Designing a minibinder against YmgD

The target is the YmgD protein from Roseobacteraceae.

Target sequence: MHNIIKIAAVAAVALTASSASAQMDAEMSRILDAAMPYMHHSCESVLANYGEDENQVAEIVRLMVAVSLFNREYNIEAMFPDETERATLKDKFTAALEEKCEADPNTLLAGAVDAAVEDAVH

Starting binder sequence: NLARRYFRFAFQNPDLFVEFRDRALETDDDEFIELLREFLEENDEGRFLIELLIFLYRREGGDDDDDVDLDDDDDLRRLVRFLRRLFRRSRRPR

Modelled complex:
């Protein structure tokens, strides 16, 4: 009985780290290469394949957040310079990702992450 | 470069990926190939999805780095086997 909630809780940490690295072209190329093996996973299948390693699930979500921010050209630290705003952003992202993955566990995790980023920043 | 464009597409159009995945898992190999051709010919989004899947095959499949010849039945059947494995791991078993 894997919890979609565990993905969301781990994802909150990923937002902070990903915004710091999303602006580097060479680092982004490495992030894309690292994310590629996971691009086909659903919310549910990432837990089925990697759920016993919470650090790996966190890294997978972190990679996908970085890709989403890069694709959308978001710089979280510039957009939300106040630490309190970024903490709120983390909570909004976590809730949005949890909601999307619970509503459709078979959707692509990457798609759910990207939609949750959009919900969080708006 | 190409990876960036394919990732952007997949992240922003997950429903099309999921539609193809779910339909493909209900097919045999000949039907799978026809579904690939249907998506390639239907519109630009369908074409781009299939190109993304071929890109994944070249990077993840480990077969070779040569282009997939969409007119070569052996190439198509190898692609189909890869995608079927990929999709089964992408969806919860039923």

All structures and binding changes described here are computational predictions, not experimental observations.

1. The first design combined L56→M and R89→E. Binder L56, in helix 4, lay against target M36 and M39, while R89, in helix 5, only grazed target H40, H41, S45 and N49. Computed binding rose sharply, and both mutations were kept. M56 retained the M36 contact, and E89 packed and hydrogen-bonded with H40 while its backbone bonded to N49. Engaging the histidine may have helped, but neither mutation was tested alone.

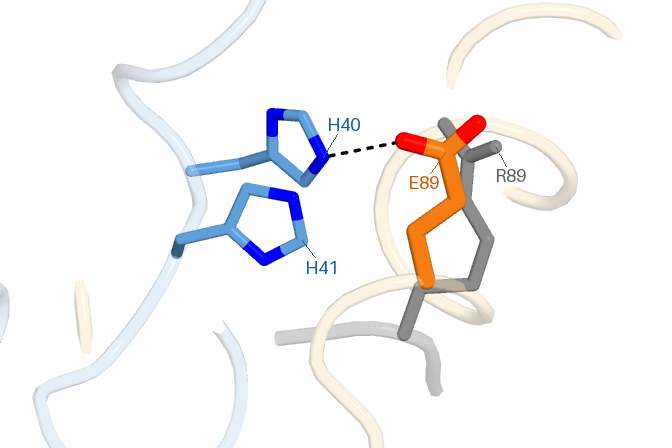
R89→E near target H40 and H41, with the old side chain gray, the new one orange and target residues blue. Dashes in these pictures mark polar contacts in a single prediction; a bond that most other predictions lack is treated as absent in the text.

2. E89→Q removed the charge from the glutamate that contacted target H40 and N49. The design was predicted to bind more tightly and became the best so far. Q89 made the same contacts, and binder S90 gained a hydrogen bond to the H40 backbone. A neutral amide may cost less to strip of water than a carboxylate.

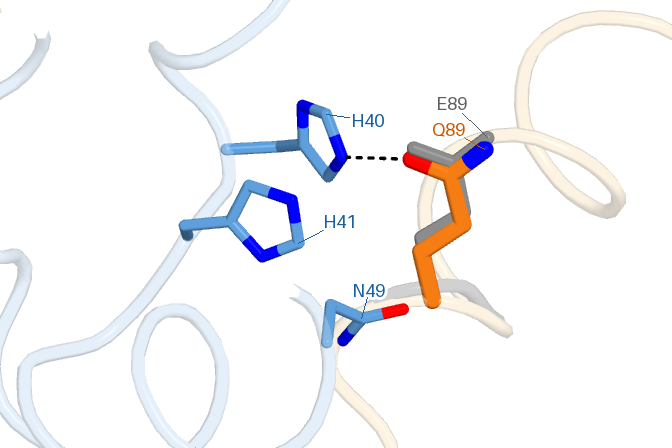
E89→Q beside target H40, H41 and N49.

3. V18→N changed a helix 2 residue that rested on target T107 and L108. The predicted loss was large. N18 hydrogen-bonded to T107 and the L108 backbone but stopped packing on L108, and binder R21 lost hydrogen bonds to target H40 and N106. The new polar contacts apparently could not replace a nonpolar fit.

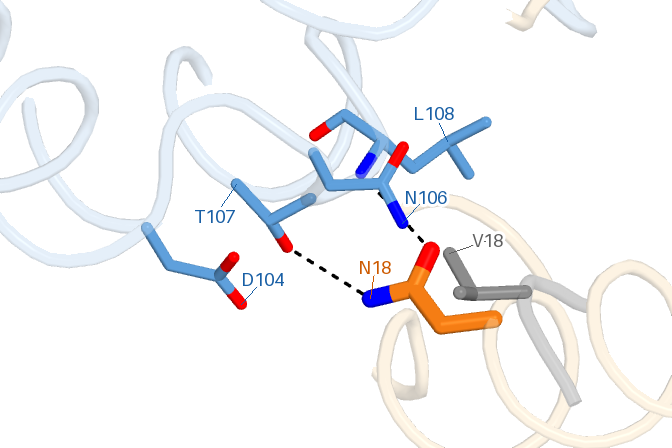
V18→N with target D104, N106, T107 and L108.

4. V18→N, at target T107 and L108, was next paired with F55→Y, whose helix 4 ring lay on target M36. This too was a far poorer predicted binder than the best design so far. Y55 stayed on M36, while N18 again traded packing for hydrogen bonds. Since V18→N alone produced a large loss, the tyrosine's effect remained unclear.

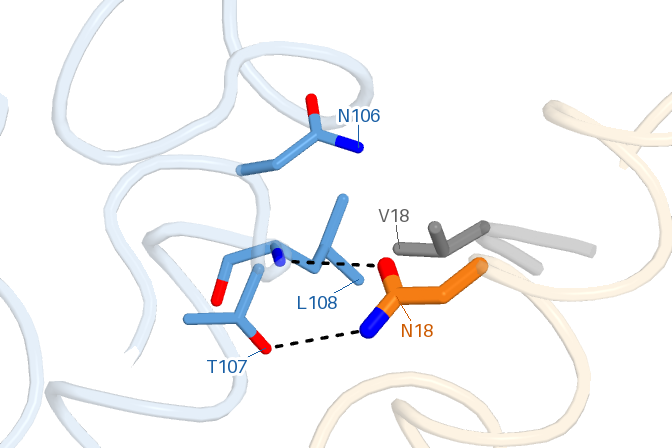
V18→N, in the design with F55→Y, near target N106, T107 and L108.

5. S90→K replaced the helix 5 serine that hydrogen-bonded to the backbone of target H40. Computed binding fell steeply. The lysine bonded to target N106 instead, and binder R92 lost a salt bridge with target E44. A short side chain probably suits this close approach to the target backbone.

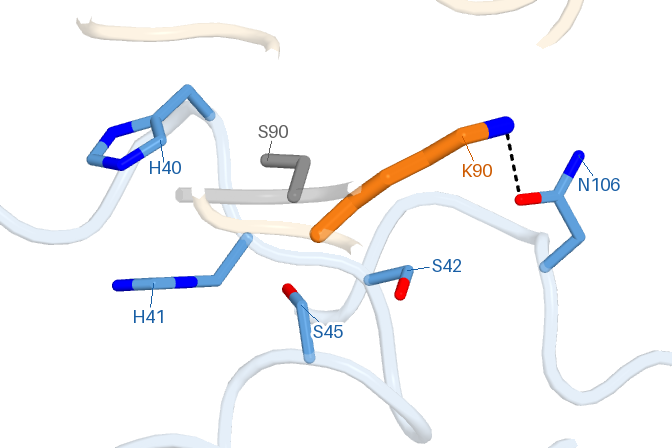
S90→K among target H40, H41, S42, S45 and N106.

6. This design made R8→H, F11→L, V18→T and L86→F together. In helix 1, binder R8 contacted target N71, and F11 nestled among target M39, M64, V67, S68, A110 and D114. V18 lay on target T107 and L108, and L86 on H40. It was predicted to bind much more weakly. No reliable bound arrangement emerged, so the loss could not be traced to any one mutation.

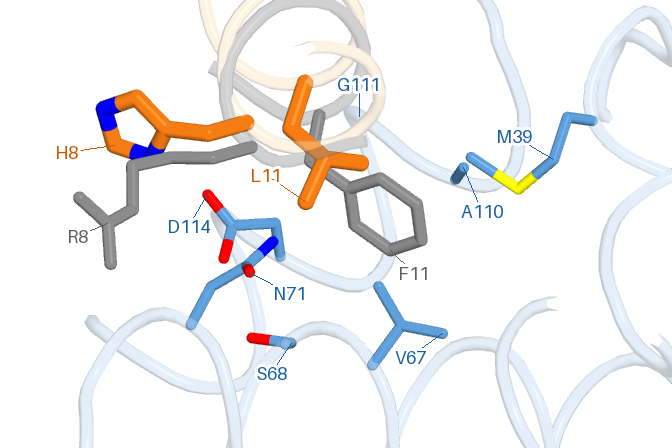
F11→L and R8→H with target M39, V67, S68, N71, A110, G111 and D114.

7. Q12→L altered a helix 1 residue that only brushed target R72 and D114. A large predicted loss followed. Leucine made just as little contact, while binder F7 lost target V67 and V18 lost target L108. A hydrophobic group may be unwelcome beside charged residues, though the local contacts hardly explain so large a drop.

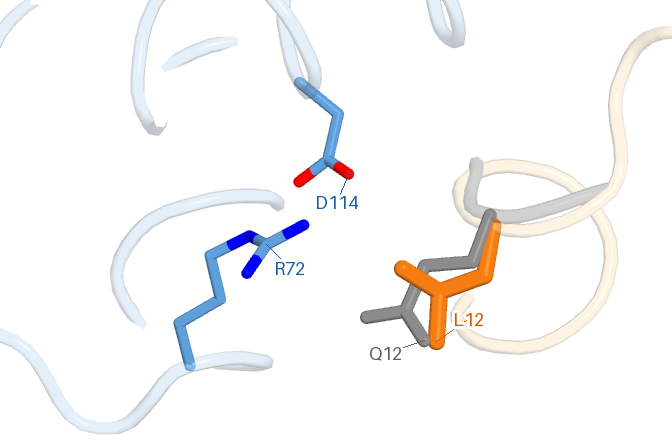
Q12→L near target R72 and D114.

8. F55→V removed the binder ring resting on target M36. Computed binding went down. Valine still reached M36, but binder E60 no longer did, and F7 lost target V67. An aromatic face probably covers methionine better, and valine is also less favorable in a helix.

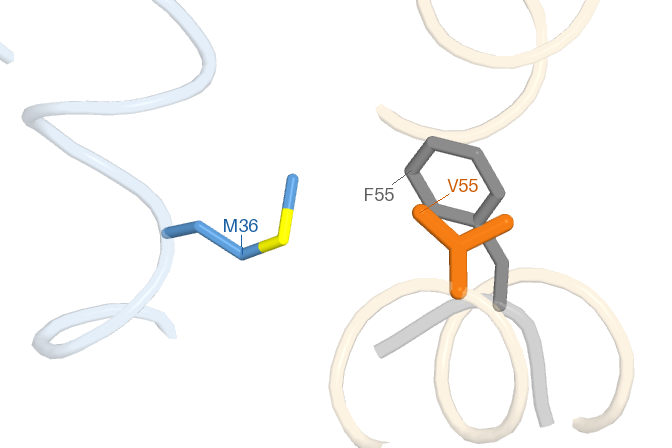
F55→V beside target M36.

9. Q89→S shortened the binder residue that packed and hydrogen-bonded with target H40 and bonded through its backbone to N49. The result was a poorer predicted binder. Serine preserved the hydrogen bonds but not the packing, which suggests that glutamine's length contributed along with its polarity.

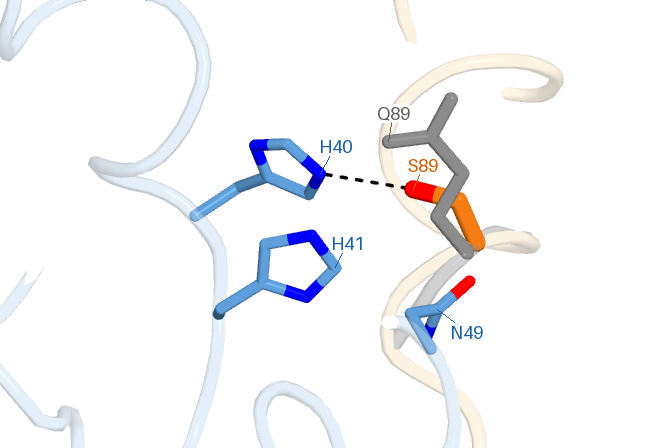
Q89→S with target H40, H41 and N49.

10. The next design combined F11→M, Q12→K, E60→R and D73→E. Binder F11 occupied the patch around target M64, V67 and A110, and Q12 grazed R72 and D114. E60, in a loop, touched target M36 and P37, while D73, in helix 5, had no lasting target contact. Computed binding went up, making this the best design so far, with all four mutations carried forward. M11 kept the patch except for M39. K12 formed a salt bridge with D114, though close to the like charge of R72, and neither R60 nor E73 held a contact. Binder A3 and F7 gained target L32 and A35, respectively. Flexible methionine may have let helix 1 settle better, but its effect was not isolated.

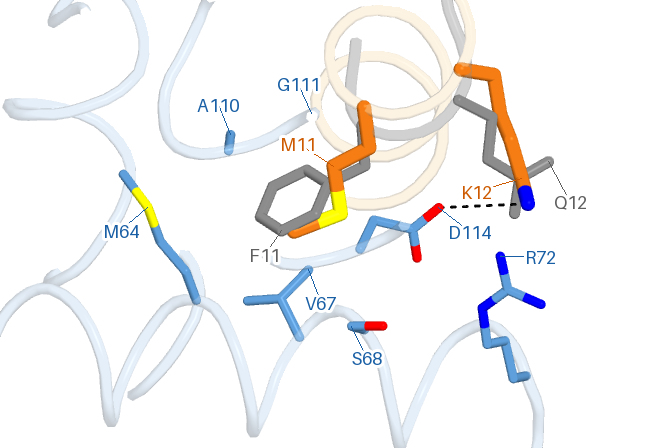
F11→M and Q12→K with target M64, V67, S68, R72, A110, G111 and D114.

11. R8→K, R21→Q, R60→E and R91→E replaced four binder arginines. R8 lay on target N71, R21 in helix 2 hydrogen-bonded to H40 and N106, and the two loop residues had no stable target contact. Predicted binding was essentially unchanged, and the mutations were not adopted. K8 kept N71, E60 touched P37, and E91 stayed clear, while Q21 lost the hydrogen bonds. Those bonds were perhaps dispensable, unless the other mutations compensated.

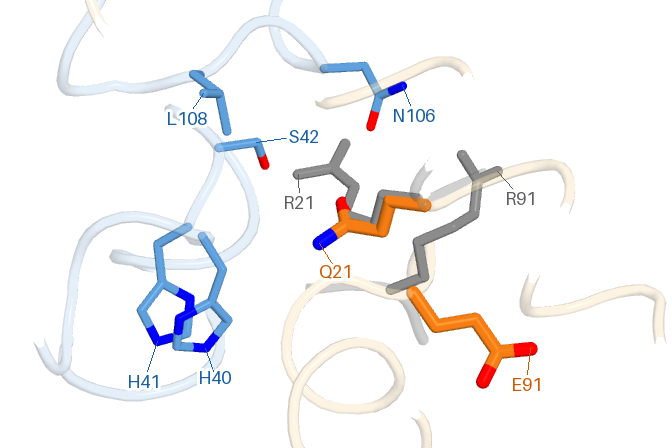
R21→Q and R91→E with target H40, H41, S42, N106 and L108.

12. N1→H came with F55→L. The binder's terminal N1 skimmed target L32, and F55 lay on target M36. The design was predicted to bind far more weakly. H1 made no persistent contact, and L55 scarcely reached M36. Losing the ring is a plausible cause, as with valine, although N1→H may have contributed.

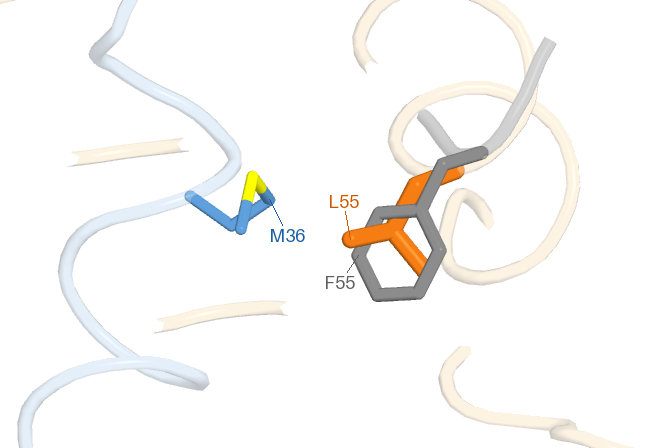
F55→L beside target M36.

13. This design carried F55→W, R59→S, Q89→Y and S90→Q. Binder F55 covered target M36, R59 in helix 4 formed a salt bridge with D33, and Q89 and S90 hydrogen-bonded to H40. The outcome was a predicted loss. W55 reached both M36 and M39, and Y89 packed on S45, but the salt bridge and those H40 bonds disappeared. The lost polar contacts may have outweighed the added packing.

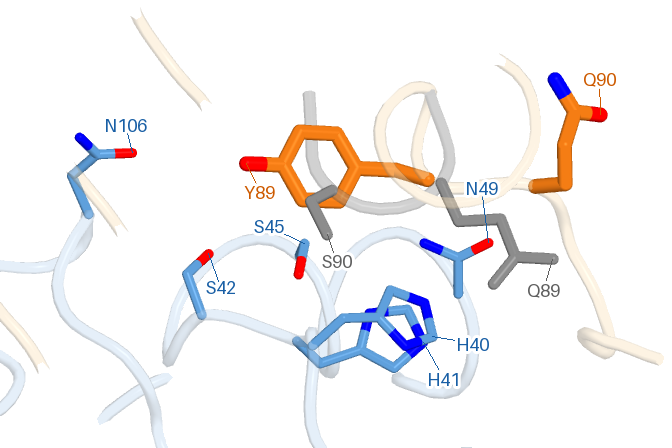
Q89→Y and S90→Q with target H40, H41, S42, S45, N49 and N106.

14. K12→Q reverted the binder lysine that paired with target D114 and sat near R72. Computed binding stayed about level, and K12 was retained. Glutamine only grazed D114. The salt bridge thus seemed to add little, perhaps offset by repulsion from R72, so the gain in design 10 probably came from its other mutations.

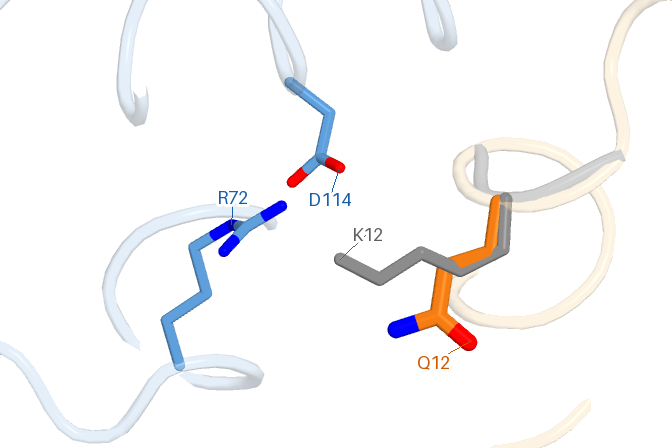
K12→Q near target R72 and D114.

15. L86→Y and Q89→M changed two helix 5 residues that contacted target H40, the first through packing and a backbone bond, the second through a hydrogen bond. Computed binding dropped substantially. Y86 added hydrogen bonds to H40 and the M36 backbone and packed on P37, but M89 and binder S90 made no bond to H40. The tyrosine's new contacts may not have repaid that disruption.

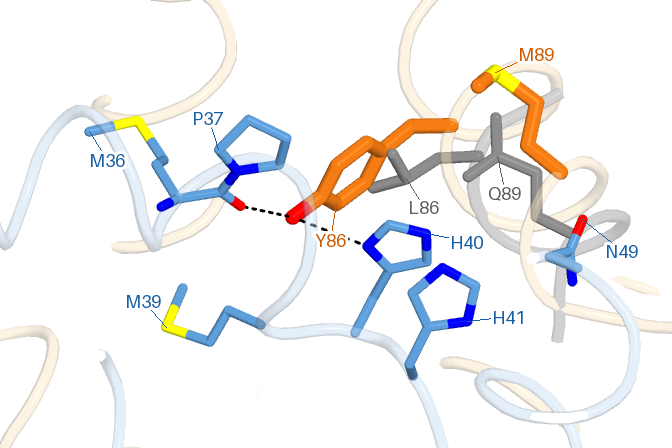
L86→Y and Q89→M with target M36, P37, M39, H40, H41 and N49.

16. F7→N replaced the helix 1 ring lying among target L32, A35, M36, M39, M64 and V67. This was a much poorer predicted binder. Asparagine hydrogen-bonded to the L32 backbone but packed only on M39, which binder L52 and M56 no longer touched. A small polar residue presumably left this hydrophobic pocket underfilled.

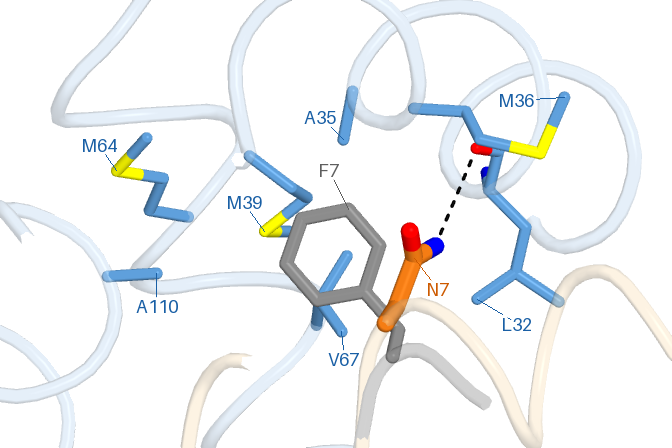
F7→N with target L32, A35, M36, M39, M64, V67 and A110.

Design 10 was the best overall, predicted to bind far more tightly than the start, with a confidently modelled interface. It carried F11→M, Q12→K, L56→M, E60→R, D73→E and R89→Q.

Final binder sequence: NLARRYFRFAMKNPDLFVEFRDRALETDDDEFIELLREFLEENDEGRFLIELLIFMYRRRGGDDDDDVDLDDEDDLRRLVRFLRRLFRQSRRPR

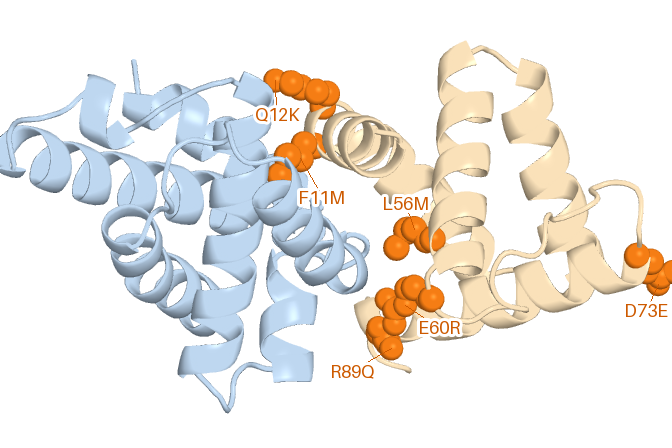
The final complex, with the target pale blue, the binder pale orange and side chains that differ from the start as orange spheres.

Against this target, the predictions favor nonpolar side chains at the heart of the interface. These are a large hydrophobe such as F7 among target L32, M36, M39 and V67, methionine or phenylalanine at binder position 11 against target M64 and A110, and valine at 18 on target T107 and L108. Phenylalanine at binder 55, beside M56, suits target M36.

Around target H40, they favor packing from binder L86, a neutral glutamine at 89 and a small serine at 90. Binder position 12 accepts lysine or glutamine, and the R59 salt bridge with target D33 may be worth keeping, though it was never tested alone.

The predictions argue against asparagine at binder positions 7 and 18, leucine at 12, smaller aliphatic residues at 55 and long side chains at 90. Above all, they disfavor giving up hydrophobic packing to gain a hydrogen bond.